The target is endoribonuclease YbeY from Desulfovibrionaceae.

Target sequence: MSPLERFPQEQTDAPSDSGALRLNLSGGGLCWRLPFCRAELHRALSAMLRAAGSGPAELDLVLVRDAGMADYNLRYMGCHGPTNVLSFPIDEQIAGPEDEDVPVQLGSLVFSVDTLHRETLLYGQDPEEHCLRLLAHGLGHLVGYDHGPEMDELCSEMLSAAEAWLTAQ

Starting minibinder sequence: QNLVTEVLFNNMASIAERHRKRLRPEDARALFEKLREFERKFLAGEATDEDFEEVKRSFLEIMRANGINVRLRVYAYDDRQ

Backbone model:
């Protein structure tokens, strides 16, 4: 029995509408450490994707502690210590037509709840705004942007959209 | 300790499954056999870095031979600015 078949089935709660987000959450036991619940994360990320002009999409969000994130940096970046978010885009060139009704798999965000908490304390930042800023930046990479002014503008638009959506509820 | 390997492997498996019908039948059989063997080793705690690099190389080669170019990337956020 292959674990490959388990992952999509465990998280198949995406809406039927165009622009819908299927959010696969791993490490959900850490979600209480975030300023948002799963439903609020889904709404915020959906608003960000809408601002980015994305069609139907699937996204893996993986919550970890600093220990898990530090191993990433040492093995892959040559850096010591944890980082706040890692983005793993799915980047493939496919011959043939795209099906607009099939969600695009954007890839994965790995997000440290410990680093988020520490940064809000160290920098005196609003926890909700800081969390959304990191999510927007990670998502910008998943939709295909590198660092630069276009990415900065997209992140600002995504952050604004997510904040407006959450406050309207 | 193997979280990056797990994420990258899951990405490779997802891409392979999505394109299964585009692959020549012999390539599909070979690829999924390699993926299942790595998965077995990984779940048993027996997979080495060499095992991962081999399955990754095989995956990229088979996908390219079937007209699919894949880049496996990771970005870190640096907010110390």
């Amino acid at each position: 029995m292959s674990p490959l078949e388990r992952f999509p089935q465990e998280q198949t709660d995406a809406p039927s509408d165009s622009g819908a987000l299927r959010l696969n959450l791993s490490g959900g036991g850490l979600c209480w450490r975030l300023p948002f619940c799963r439903a609020e994360l889904h709404r915020a990320l959906s608003a960000m994707l809408r601002a980015a002009g994305s069609g139907p999409a699937e996204l893996d969000l993986v919550l970890v502690r600093d220990a898990g994130m530090a191993d990433y940096n040492l093995r892959y970046m040559g850096c010591h210590g944890p980082t706040n978010v890692l983005s793993f885009p799915i980047d493939e060139q496919i011959a043939g037509p795209e099906d607009e009704d099939v969600p695009v798999q954007l890839g994965s965000l790995v997000f440290s709840v410990d680093t988020l908490h520490r940064e809000t304390l160290l920098y005196g930042q609003d926890p909700e705004e800081h969390c959304l800023r990191l999510l927007a930046h990670g998502l910008g990479h998943l939709v295909g942007y590198d660092h630069g002014p276009e990415m900065d503008e997209l992140c600002s638009e995504m952050l604004s959209a997510a904040e407006a959506w959450l406050t309207a509820q | 300790q193997n979280l990056v390997t797990e994420v990258l492997f899951n990405n490779m498996a997802s891409i392979a499954e999505r394109h299964r019908k585009r692959l020549r039948p012999e390539d599909a059989r070979a690829l999924f056999e390699k993926l299942r063997e790595f998965e077995r080793k990984f779940l048993a705690g027996e997979a080495t870095d060499e095992d991962f690099e081999e399955v990754k190389r095989s995956f990229l080669e088979i996908m390219r031979a079937n007209g699919i170019n894949v880049r496996l990337r990771v970005y870190a956020y640096d907010d110390r600015q």

The structures described here are models, and every effect on binding comes from computation rather than experiment.

The first trial mutates two residues in the binder's terminal loop, Ala76 to Val and Tyr77 to His. Ala76 only grazes the target, while Tyr77 lies against target Asn84, Val85, Leu134 and His137. Predicted affinity is essentially unchanged, and the starting design remains the baseline. Val76 reaches target Cys79, Thr83 and Leu86. His77 keeps a backbone hydrogen bond to Val85 and forms a hydrogen bond to His137, but leaves Asn84 and Leu134, so gains and losses may cancel.

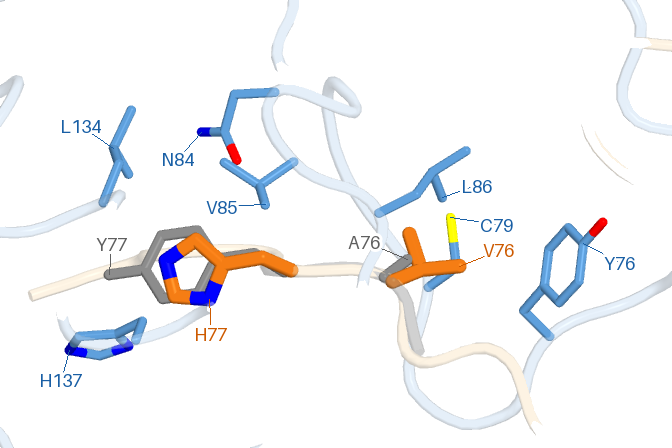
Tyr77 to His and Ala76 to Val near target Cys79, Val85, Leu86 and His137, with old side chains gray, new ones orange and target residues blue. Dashes in these pictures mark polar contacts in a single prediction; the text goes by what most predictions agree on, which may be fewer bonds.

The second trial changes Leu8 to Tyr, Arg22 to Gly and Ala76 to Arg. Leu8, in the binder's first helix, rests on target Phe88, and the other two make only glancing contact. Predicted affinity falls sharply, and the model cannot place the binder reliably. Glycine may weaken the helix, or arginine may crowd position 76, but the effects cannot be separated.

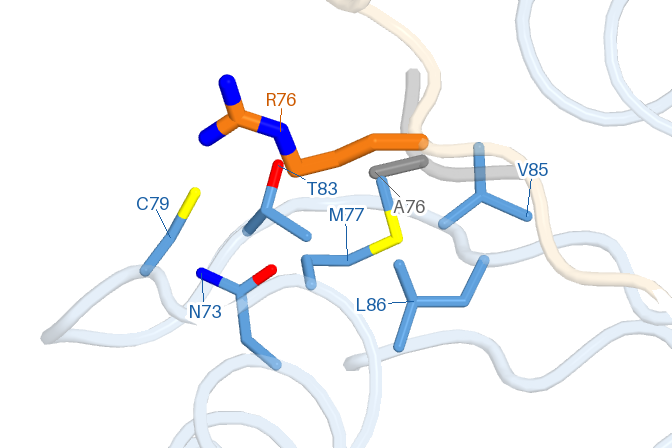
Ala76 to Arg, with target Met77, Cys79, Thr83, Val85 and Leu86.

The third trial mutates Leu8 to Phe alone, again at the contact with target Phe88. This is expected to enhance affinity and becomes the baseline. Phe8 keeps the same partner, and the gain comes despite the loss of a salt bridge between binder Arg71 and target Asp91. An aromatic ring probably covers the target's ring more fully than leucine does.

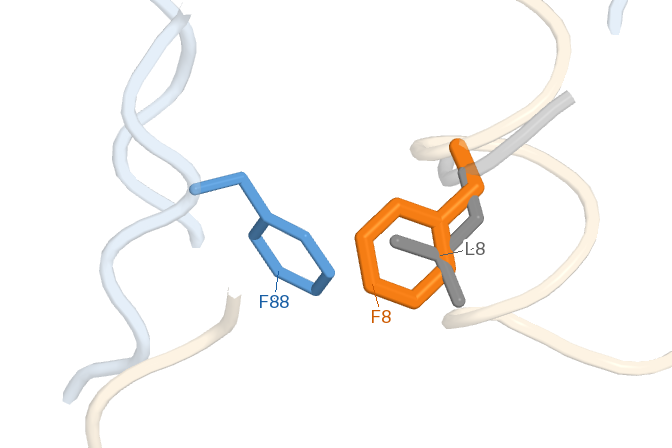
Leu8 to Phe beside target Phe88.

The fourth trial combines Val70 to Thr with Tyr75 to Trp. Val70, in the binder's strand, skims target Asp91 and Glu92. Tyr75 lies against target Pro89 and His141 and shares a backbone hydrogen bond with Ser87. The variant is a poorer predicted binder and is discarded. Thr70 bonds to the backbone of target Asp91, and Trp75 extends to Asp146 and His147, so the new contacts do not explain the decline. Binder Arg71 regains its salt bridge to Asp91 but fits less closely against it.

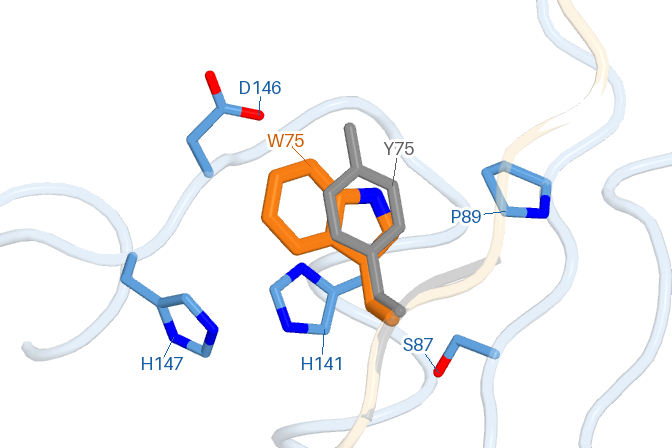
Tyr75 to Trp, with target Ser87, Pro89, His141, Asp146 and His147.

In the fifth trial, Phe9 goes to Trp in the first helix and Asp49 to Glu in the third. Phe9 has no steady partner, and Asp49 only brushes target Arg75. Predicted affinity falls. Neither new side chain makes a firm contact, and the binder shifts. Its Phe8 gains target Tyr76, but its Val4 leaves Phe88 and its Val74 leaves Tyr72, a disturbance of hydrophobic packing that may account for the loss.

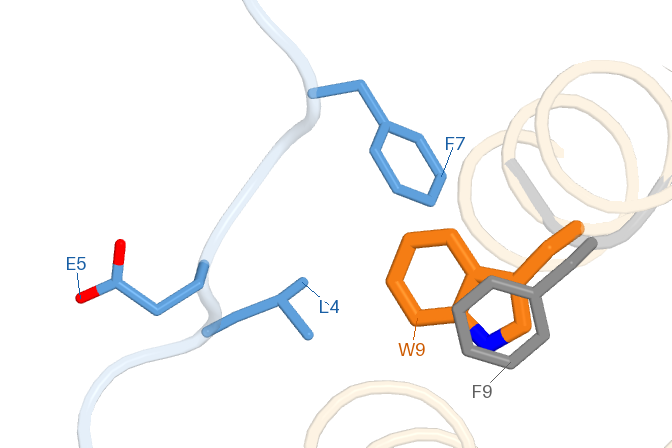
Phe9 to Trp near target Leu4, Glu5 and Phe7.

The sixth trial alters the first helix with Glu6 to Gln, Phe9 to Tyr and Asn11 to Arg. Glu6 forms a salt bridge with target Arg6, Phe9 has no regular contact, and Asn11 sits against target Ile90. The result is a much poorer predicted binder, with no dependable binding geometry. Glutamine cannot preserve the charge pair, and arginine brings bulk and charge to a hydrophobic neighbor, so either could be responsible.

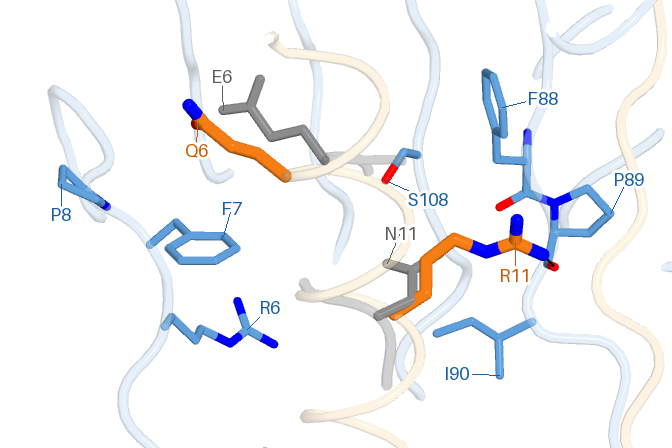
Asn11 to Arg and Glu6 to Gln, with target Arg6, Phe88, Ile90 and Ser108.

The seventh trial changes Arg18 to Asn, at a first-helix position that forms a salt bridge with target Glu92. Predicted affinity holds level, and the baseline stays. Asn18 merely brushes target Gln105. The bridge seems to contribute little, as is common for charge pairs that compete with water.

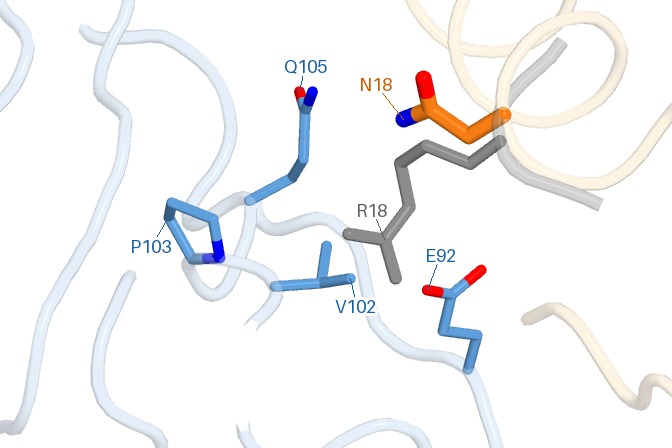
Arg18 to Asn, with target Glu92, Pro103 and Gln105.

The eighth trial pairs Ser14 to Lys with Val74 to Leu. Ser14, in the first helix, scarcely reaches target Gln105, while Val74, in the terminal loop, meets target Tyr72, Leu86 and Phe88. Predicted affinity rises, and both mutations join the baseline. Lys14 forms a salt bridge with target Asp60, and Leu74 keeps valine's partners. The new charge pair, fuller filling of the hydrophobic patch, or both could supply the gain.

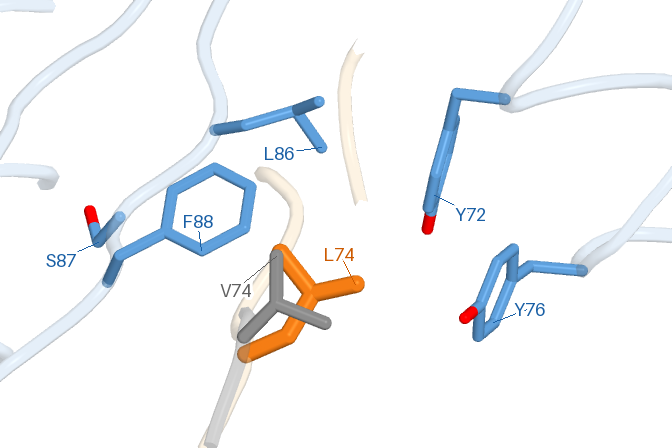
Val74 to Leu among target Tyr72, Tyr76, Leu86 and Phe88.

The ninth trial returns Phe8 to Leu and changes Arg73 to Ala. Phe8 touches target Phe88, and Arg73, in the terminal loop, lies along target Pro89 and Asp91, forming a salt bridge with the latter. The pair is expected to reduce affinity and is dropped. Leu8 still meets Phe88, but Ala73 retains only Pro89. Undoing the favorable aromatic substitution probably contributes, so the cost of losing the arginine is uncertain.

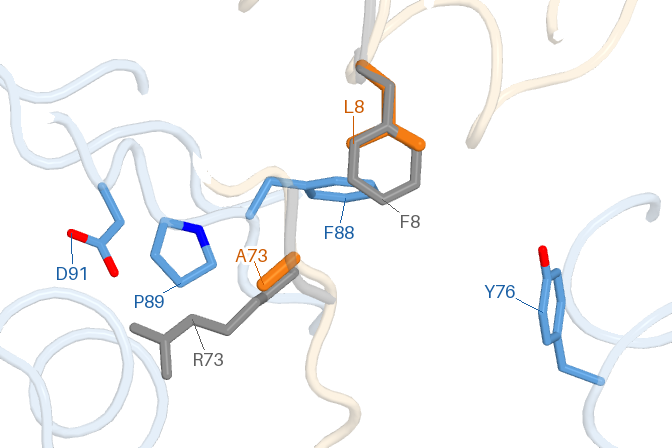
Arg73 to Ala and Phe8 to Leu, with target Phe88, Pro89 and Asp91.

The tenth trial makes Glu39 to Gln and Ala76 to Gly. Glu39, in the second helix, touches target Pro3 and bonds to the backbone of Leu4, while Ala76 has only light contacts. Predicted affinity hardly moves, and neither mutation is kept. Gln39 bonds instead to the backbone of target Glu5 and meets Phe7, and Gly76 stays loosely engaged. The target's N-terminal segment appears to offer interchangeable contacts.

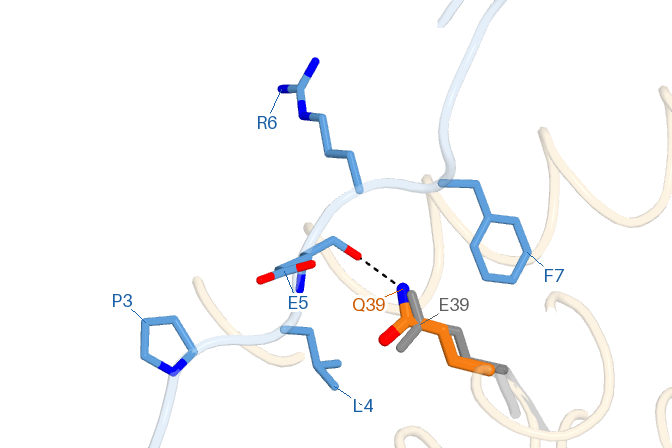
Glu39 to Gln beside target Pro3, Leu4, Glu5 and Phe7.

The eleventh trial combines Asn11 to Arg, Arg36 to Val and Tyr77 to Leu. Asn11 touches target Ile90 and, in this baseline, bonds to the backbone of Phe88. Arg36, in the second helix, has no steady partner, and Tyr77 lies against target Asn84, Val85, Leu134 and His137. Predicted affinity drops steeply, and the binder's placement becomes uncertain. Arg11 also featured in the sixth trial, which makes it a suspect, although losing the ring at position 77 could matter too.

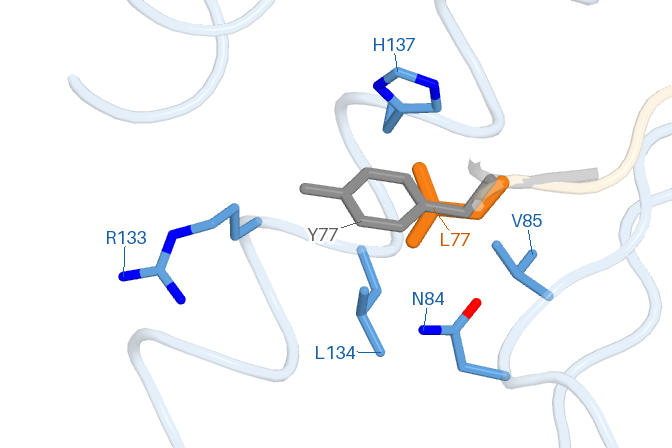
Tyr77 to Leu, with target Asn84, Val85, Leu134 and His137.

The twelfth trial introduces Glu39 to Asp, Val70 to Asp and Arg73 to Tyr. Glu39 contacts target Pro3 and Leu4, Val70 skims Asp91 and Glu92, and Arg73 pairs with Asp91. These mutations are expected to reduce affinity greatly, and no reliable complex emerges. Removing a positive charge and adding a negative one beside an acidic target strand plausibly creates repulsion.

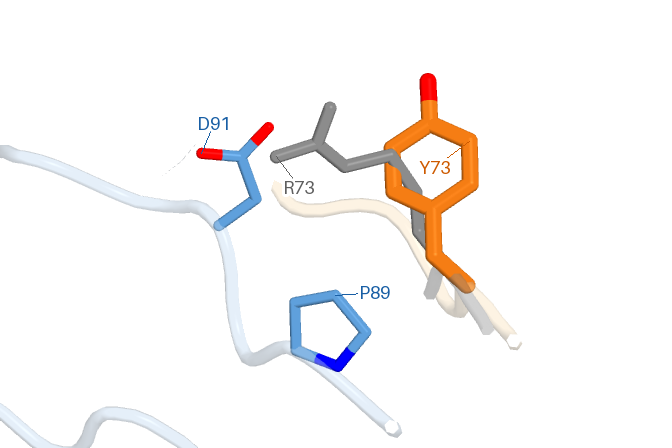
Arg73 to Tyr near target Pro89 and Asp91.

The thirteenth trial changes Asn10 to Lys, Glu17 to Ala and Arg20 to Asn, all in the first helix. Only Asn10 reaches the target, lightly, at Phe7. Predicted affinity is about the same, so the baseline stands. Lys10 grazes target Phe7 and Ser26, and the other two remain unengaged, which probably explains the tolerance.

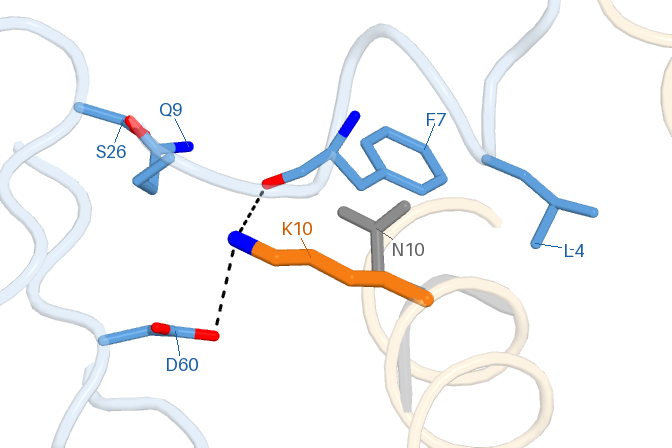
Asn10 to Lys, with target Phe7, Ser26 and Asp60.

The fourteenth trial mutates Asn69 to Arg, at a strand position whose backbone bonds to that of target Gln93. The variant is a comparable predicted binder and is not adopted. Arg69 keeps the bond and adds nothing, as might be expected when the contact does not involve the side chain.

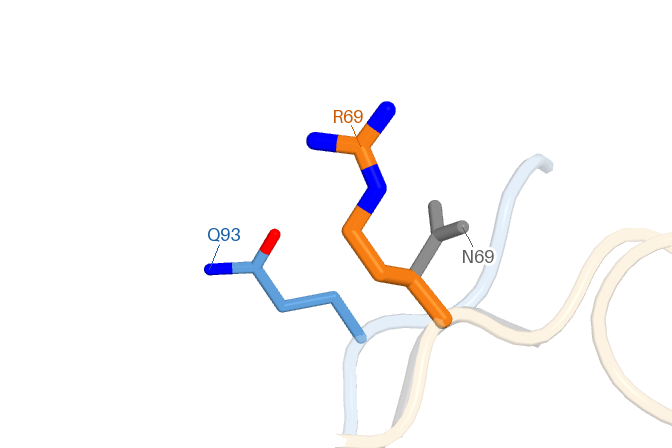
Asn69 to Arg opposite target Gln93.

The fifteenth trial brings together Lys21 to His, Asn69 to Val and Val70 to Tyr. Lys21, in the first helix, has no steady contact, Asn69 pairs with the backbone of target Gln93, and Val70 skims Asp91 and Glu92. This is a better predicted binder, and all three mutations are kept. His21 stays unengaged, Val69 preserves the backbone bond, and Tyr70 settles against target Ile90. Elsewhere, binder Arg71 recovers its salt bridge to target Asp91 and binder Phe42 meets target Arg6, while binder Arg18 loses its bridge to Glu92. Tyrosine's hydrophobic contact and valine's preference for strands are both plausible causes, though neither is tested alone.

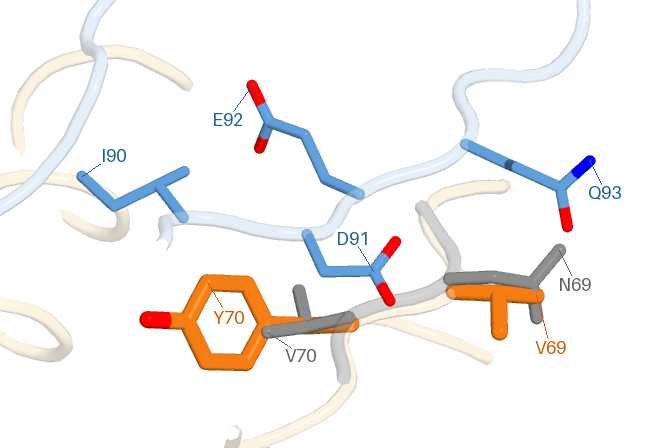
Asn69 to Val and Val70 to Tyr along target Ile90, Asp91, Glu92 and Gln93.

This last variant is the best overall, with a confidently modelled interface and far higher predicted affinity than the start. It carries Leu8 to Phe, Ser14 to Lys, Lys21 to His, Asn69 to Val, Val70 to Tyr and Val74 to Leu.

Final sequence: QNLVTEVFFNNMAKIAERHRHRLRPEDARALFEKLREFERKFLAGEATDEDFEEVKRSFLEIMRANGIVYRLRLYAYDDRQ

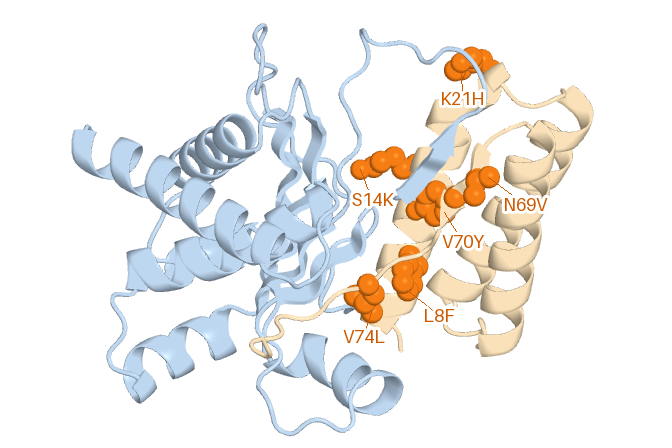
The final complex, with the target pale blue, the binder pale orange and side chains that differ from the start as orange spheres.

The predictions favor a binder that covers the hydrophobic patch around target Tyr72, Leu86 and Phe88, using Val4, Val7, Phe8 and Leu74. Phenylalanine at position 8 is the only gain traced to a single mutation. Target Ile90 is covered by binder Asn11, Ile15 and Tyr70. Binder residues 69, 71, 75 and 77 make backbone hydrogen bonds with target Gln93, Asp91, Ser87 and Val85, respectively, and the tyrosines at 75 and 77 lie against target His141 and His137. Positive side chains suit binder positions 71 and 73, facing target Asp91, and position 14, facing Asp60, whereas positions 10, 17, 18 and 20 appear tolerant.

The predictions argue against arginine at binder position 11, negative charge near target Asp91 and Glu92, and tryptophan at 9 or 75, although each of these is seen only alongside other mutations.